# Side-chain requirements of a minibinder against a DUF1428 protein

A surface that mixes aromatic rings, methionines and charged groups poses a problem of fit: a binder must cover the nonpolar atoms without crowding them or leaving a buried charge unpaired. The site examined here, on a DUF1428 domain-containing protein from Pseudomonadota, spread this mixture over helices, strands and a proline-rich loop. Its partner was an 84-residue, three-helix minibinder. All structures and effects on binding came from computational prediction, and none was measured.

Target sequence: MYVDGFVLPLNEARLSDYTAMAELFARKAQALGALGTVEALGDGLEHGHTTDFFRAVQAEDGENVVFSFMLWPDKATRDAGWERLMGDPELQPGPQGMPFDGKRMFWGGFKPIVSAIELK

Starting binder sequence: SSGGGVSNAFRFIFMFKLFVTSVSILRGRAKTSPEKFERMIRILLKVYGPVLRSFVDAYADRASPAEKKVLAAILRAVDEKEAQ

This is the structural model for those sequences.
């Protein structure tokens, strides 16, 4: 099993548009062998003294945090799936350029050390 | 919102997720498969075109040394295409 993880700030006023894209992305990833995806909005996240989810993404006033991950059966399937998603015309950028600040998102690939997930 | 079927702004968030994951893949391929590495660079140029430099810039502040080498290869390919 392999995991891709993402954390980003999001203004909740934009949540419905974010969710629509997340649903499209999830369907395409599952068709390519992803075991599942989760896009999760912060629910009463607390501010820490040293660190917290808000500090991690330098969230601005009024922003919440999205915790997002994708599960793959193995890294080879993940690598092939991401390459196919990259070429998908429904997921390609429009002509207007980059209208968001990508510098506040962070991400990574993870190897599970415990997998106690019931996939349905 | 009808633009929220997919607004262009939110499309770029998911495009950036795809881009940053592709850098992870390219880092792995740099040592093991030069042909697949180069092919993926060409796909990035085709898919992201004019936004590719902006995506590299957004990534660069957090890039590891190995990832910086990948980003430099992407920028070189962008510069070469623009010179033509």
């Amino acid at each position: 099993m392999y995991v891709d993880g993402f954390v980003l700030p999001l203004n909740e006023a934009r949540l419905s548009d974010y969710t629509a894209m997340a649903e499209l992305f999830a369907r395409k990833a599952q068709a390519l062998g992803a075991l599942g995806t989760v896009e999760a909005l912060g629910d009463g996240l607390e501010h820490g003294h040293t660190t917290d989810f808000f500090r991690a993404v330098q969230a601005e006033d009024g922003e919440n945090v999205v915790f997002s991950f994708m599960l793959w059966p193995d890294k080879a399937t993940r690598d092939a799936g991401w390459e196919r998603l990259m070429g998908d015309p429904e997921l390609q950028p429009g002509p207007q350029g980059m209208p968001f600040d990508g510098k506040r998102m962070f991400w990574g690939g993870f190897k599970p050390i415990v997998s106690a997930i019931e996939l349905k | 919102s009808s633009g929220g079927g997919v607004s262009n702004a939110f499309r770029f968030i998911f495009m950036f997720k795809l881009f940053v994951t592709s850098v992870s893949i390219l880092r792995g391929r740099a040592k093991t498969s030069p042909e697949k590495f180069e092919r993926m660079i060409r796909i990035l140029l085709k898919v992201y075109g004019p936004v590719l430099r902006s995506f590299v810039d957004a990534y660069a502040d957090r890039a590891s040394p190995a990832e910086k080498k990948v980003l430099a290869a992407i920028l070189r390919a962008v510069d070469e295409k623009e010179a033509q």

Each mutant was made from, and compared with, the current lead, meaning the best design up to that point.

## The nonpolar face of helix 1 and its flanks

The binder was altered by F14L in helix 1, where Phe14 had rested against target Tyr18, Met21, Ala22 and Phe25. Its predicted grip was thereby loosened, and the starting design remained the current lead. The mutant could not be placed reliably on the target, but leucine probably filled this partly aromatic pocket less completely than a flat ring.

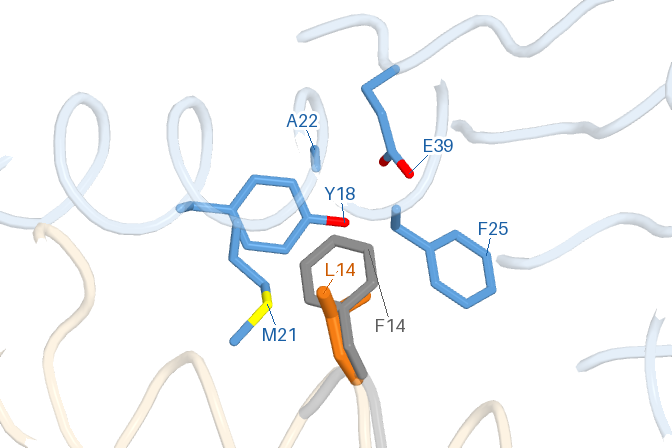
F14L beside target Tyr18, Met21, Ala22 and Phe25, with the old side chain gray, the new one orange and target residues blue. In every panel, a dashed line is a polar contact in that particular model; some don't hold up in repeat predictions, and the text doesn't count them.

Farther along helix 1, V20F replaced a valine that touched target Trp107. The substitution likely disfavored complex formation in the model and was set aside. No dependable structure emerged, although the space beside the tryptophan may have been too tight for a phenyl ring.

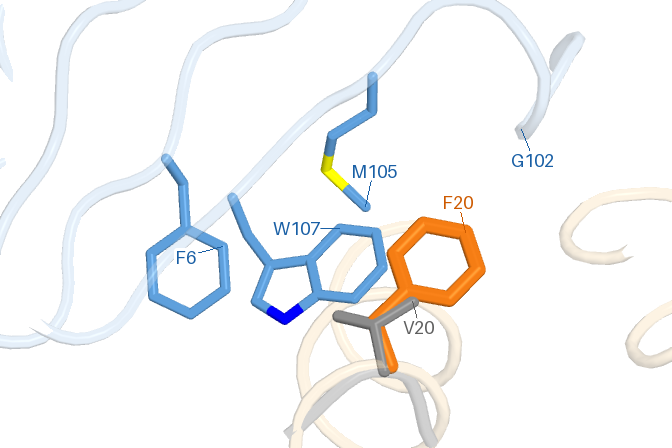
V20F with target Phe6, Met105 and Trp107.

In binder helix 2, I43Y exchanged an isoleucine lying against target Met86 for tyrosine. The main finding was that it left the predicted interaction about the same, so it was not kept. Tyr43 reached target Gly87 as well as Met86, and helix 1 gained contacts with target Asp17 and Met21. Extra contact evidently did not guarantee a better interface.

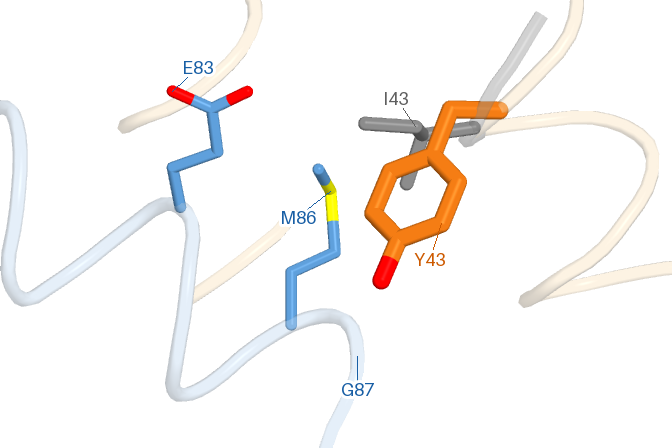
I43Y with target Glu83, Met86 and Gly87.

F16V shortened a helix 1 residue that had nestled among target Phe100, Gly102, Met105 and Trp107. As a variant of the current lead, it was a weaker predicted binder and was discarded. Its binding geometry was uncertain, but valine presumably could not span the patch that the ring had covered.

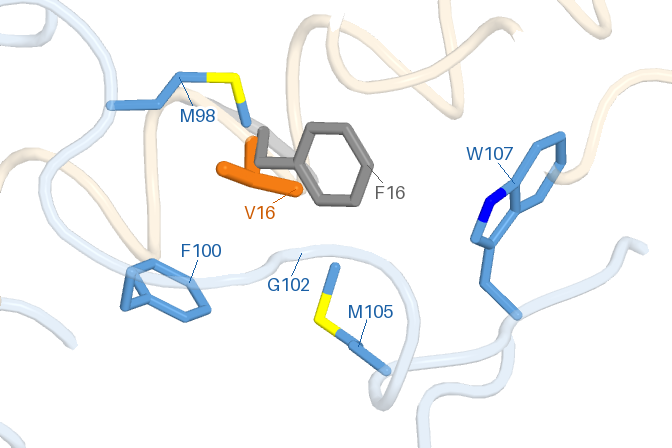
F16V among target Phe100, Gly102, Met105 and Trp107.

V20I added a single methylene group to the binder valine beside target Trp107. When it was applied, computed binding went down, and valine stayed. The model gave no trustworthy contacts for Ile20. Together with V20F, the result suggested that this position had little room for growth.

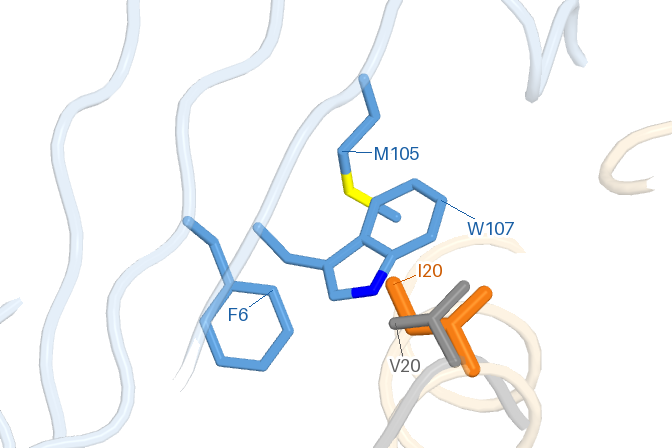
V20I with target Phe6, Met105 and Trp107.

In binder helix 3, D57E lengthened an aspartate that only grazed target Lys103. It was expected to leave binding essentially as it was, and was not adopted. Glu57 made no persistent target contact, although binder Arg11 now touched target Met21. The extra reach apparently offered little at this edge.

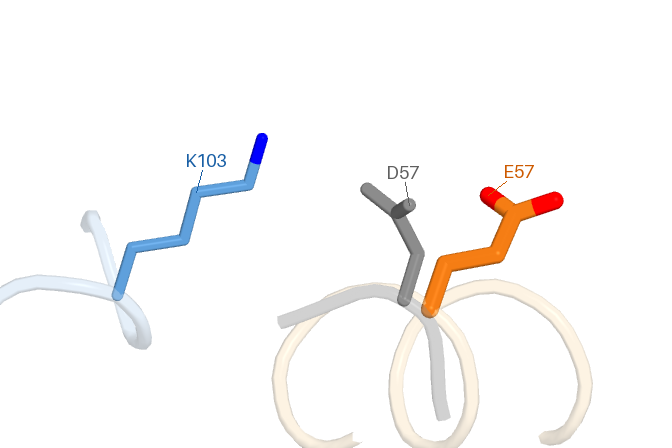
D57E near target Lys103.

The binder was next altered by A9I, F14A, V47I and Y59R together. In helix 1, Ala9 had touched target Pro99, and Phe14 the pocket around target Phe25. Loop residue Val47 had met target Met86 and Gln92, while Tyr59 in helix 3 had leaned on target Trp107. The predicted grip was loosened, and none of the substitutions was kept. No reliable arrangement was obtained. Loss of the Phe14 ring was a plausible contributor, given F14L, but its share could not be separated.

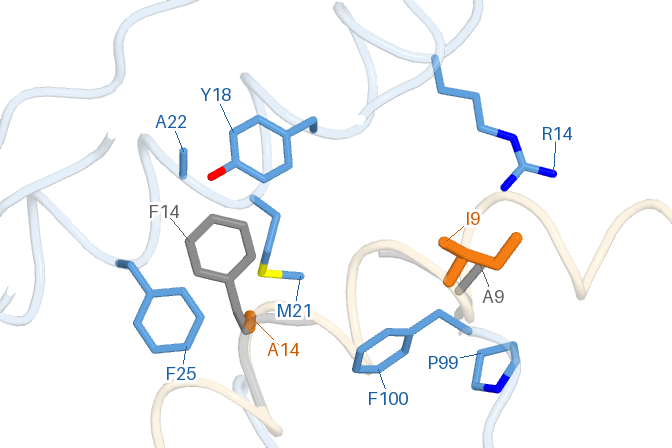
F14A and A9I with target Tyr18, Met21, Phe25 and Pro99.

## The target's helical wall and long loop

F10I changed a residue near the start of helix 1 whose ring had contacted target Leu10, Arg14, Asp17 and Tyr18. By prediction it strongly favored complex formation, and this mutant became the current lead. Ile10 gave up target Leu10, kept the other neighbors and added Met21. Binder Ser7 gained a backbone hydrogen bond to target Asp17, while binder Val47 lost target Met86. A compact, branched side chain may have seated more easily against the target helix.

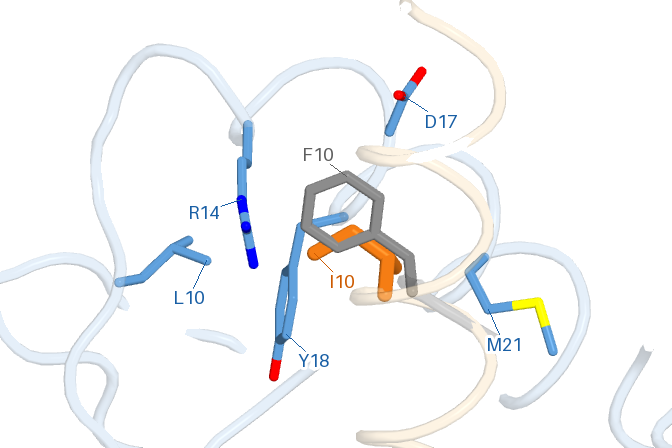
F10I with target Leu10, Arg14, Asp17, Tyr18 and Met21.

D57N removed the charge from the binder aspartate at the fringe of target Lys103. The point to note was that it left the modelled interaction largely alone, so aspartate was retained. Asn57 brushed the same lysine just as lightly. With D57E, this implied that neither charge nor length mattered much here in these designs.

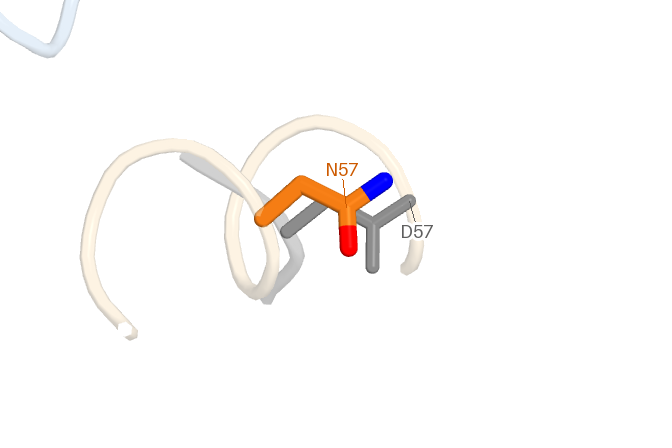
D57N, with no target residue close enough to be drawn.

Another mutant combined L18I, V20R and S24N in helix 1 with V47A in the loop. Binder Leu18 had sat among target Phe25, Trp82, Leu85, Met86 and Leu91, and Val20 against target Trp107. Ser24 had skimmed target Arg78, and Val47 had touched target Gly87 and Gln92. This variant was a far weaker predicted binder than the current lead and was dropped. It had no well-defined bound position. Arginine may have been too large for position 20, and a β-branched residue may have fitted poorly at position 18, but neither was tested alone.

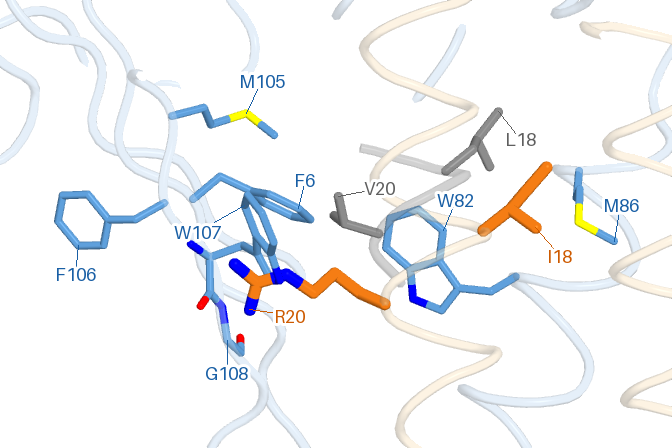
L18I and V20R, laid onto the earlier design's pose, with target Trp82, Met86, Met105 and Trp107.

F16D put a carboxylate in place of the binder ring then contacting target Met98, Phe100, Gly102, Met105 and Trp107. With this substitution, predicted binding fell sharply, and phenylalanine stayed. Asp16 kept only target Phe100 and Met105. Binder Ile13 lost target Phe100 and binder Met15 lost target Leu91 and Gln92, although binder Phe55 picked up Phe100. As with F16V, the patch seemed to need a large nonpolar group, and stripping water from a charge probably added to the cost.

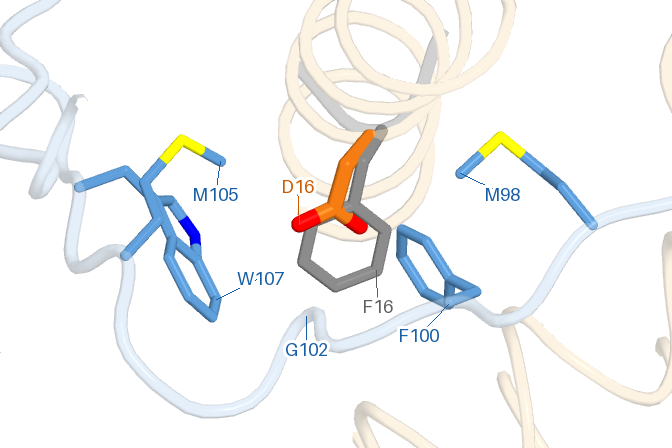
F16D among target Met98, Phe100, Met105 and Trp107.

F12S placed a small polar residue in helix 1, where Phe12 had lain along target loop residues Pro93, Gly97, Met98, Pro99 and Phe100. It was expected to improve binding greatly, and it joined F10I in the current lead. Ser12 touched only target Met98 and Phe100. Binder Arg11, Ser22 and Val51 gained contacts with target Gln92, Met86 and Gly97, respectively, while the Ser7 hydrogen bond disappeared. Despite its broad contact, the ring may have kept the loop from settling against the binder.

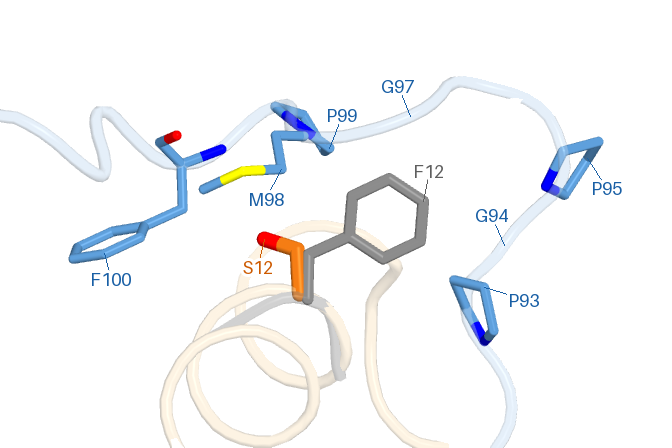
F12S beside target Pro93, Gly97, Met98, Pro99 and Phe100.

## The rim around target Met86

The binder was altered by L44M in helix 2, where Leu44 had touched target Met86. Its computed grip stayed much as it was, and leucine was kept. Met44 met the same target methionine, which binder Ser22 no longer reached. Either nonpolar side chain appeared adequate here.

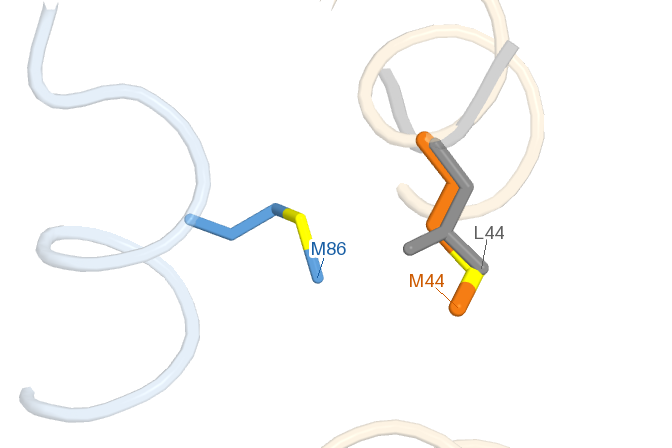
L44M beside target Met86.

G28D, I43T, Y48P and F55N were introduced together. Binder Gly28 in helix 1 had lacked a stable partner, and Ile43 had touched target Met86. Loop residue Tyr48 had rested on target Pro93, and Phe55 in helix 3 on target Pro93, Gly97 and Met98. The set likely favored complex formation in the model, and all four entered the current lead.

Asp28 formed a salt bridge with target Lys75, Thr43 still met target Met86, Pro48 lay against target Pro95, and Asn55 only grazed target Met98. Binder Asn8 gained contact with target Pro93 and a hydrogen bond to the Gly94 backbone, whereas binder Ser12 lost target Met98 and binder Met15 lost target Leu91. The new charge pair or the reduced bulk along the loop could have helped, but no single substitution could be credited.

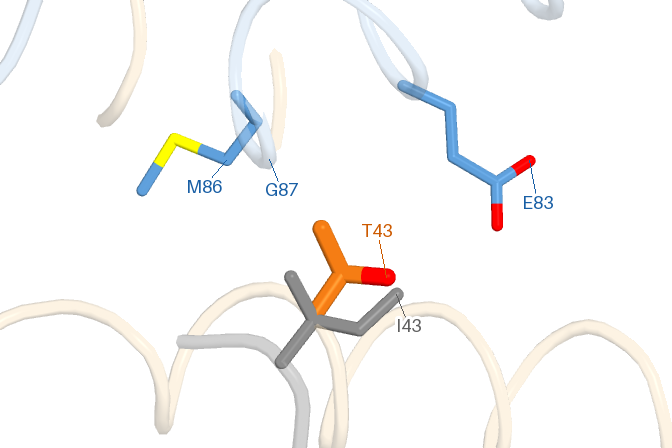
I43T with target Glu83, Met86 and Gly87.

S2P altered the binder's N-terminal loop, where Ser2 had made no lasting target contact. In essence, it left the predicted interaction alone and was not carried forward. Pro2 brushed target Glu90, and binder Arg11 lost its packing against target Gln92. The position was probably too peripheral for backbone stiffening to matter.

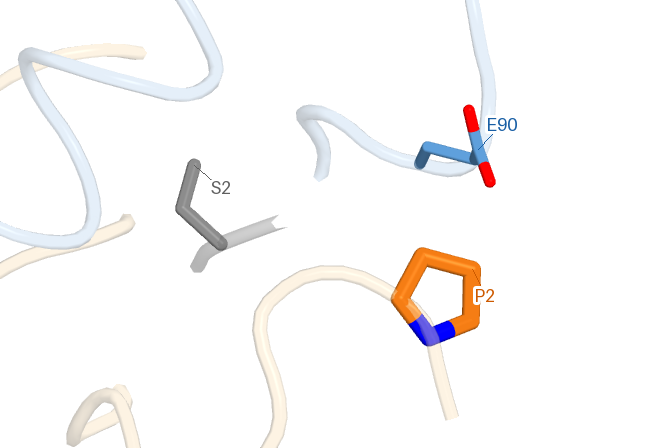
S2P near target Glu90, with the old binder laid onto the new pose.

F19N replaced a helix 1 phenylalanine that had only marginal contact with target Met86. As a variant of the current lead, it was predicted to be a far weaker binder and was rejected. No credible complex was modelled, and the old target contact did not explain so large an effect. The ring may instead have supported the binder's own fold.

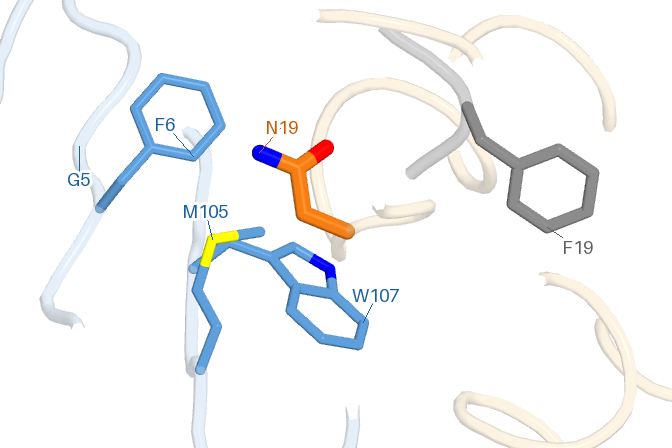
F19N, laid onto the earlier design's pose, with target Phe6, Met105 and Trp107.

## The interface as a whole

The best design carried F10I, F12S, G28D, I43T, Y48P and F55N. It was predicted to bind far better than the starting design, through a confidently modelled interface.

Final binder sequence: SSGGGVSNAIRSIFMFKLFVTSVSILRDRAKTSPEKFERMIRTLLKVPGPVLRSNVDAYADRASPAEKKVLAAILRAVDEKEAQ

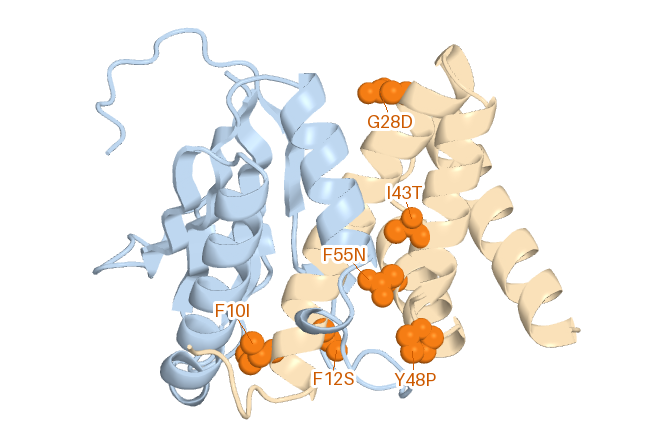
The final complex, with the target pale blue, the binder pale orange and side chains that differ from the start shown as orange spheres.

The predictions favored an interface carried by binder helix 1, with phenylalanine at positions 14 and 16, valine at 20, a compact aliphatic residue at 10 and a small residue such as serine at 12. They also favored keeping Phe19, despite its slight target contact. Binder Leu18 occupied the nonpolar pocket by target Trp82, and binder Lys17 paired with target Glu39 while hydrogen-bonding to target Tyr18 and Ser68, although neither was varied alone. At the rim, binder Asp28, Thr43, Pro48 and Asn55 were favored as a group, whereas the single substitutions tried at positions 2, 43, 44 and 57 made little difference. The predictions argued against shrinking the rings at 14 and 16, placing polar groups at 16 or 19, enlarging position 20, and retaining phenylalanine at 10 or 12.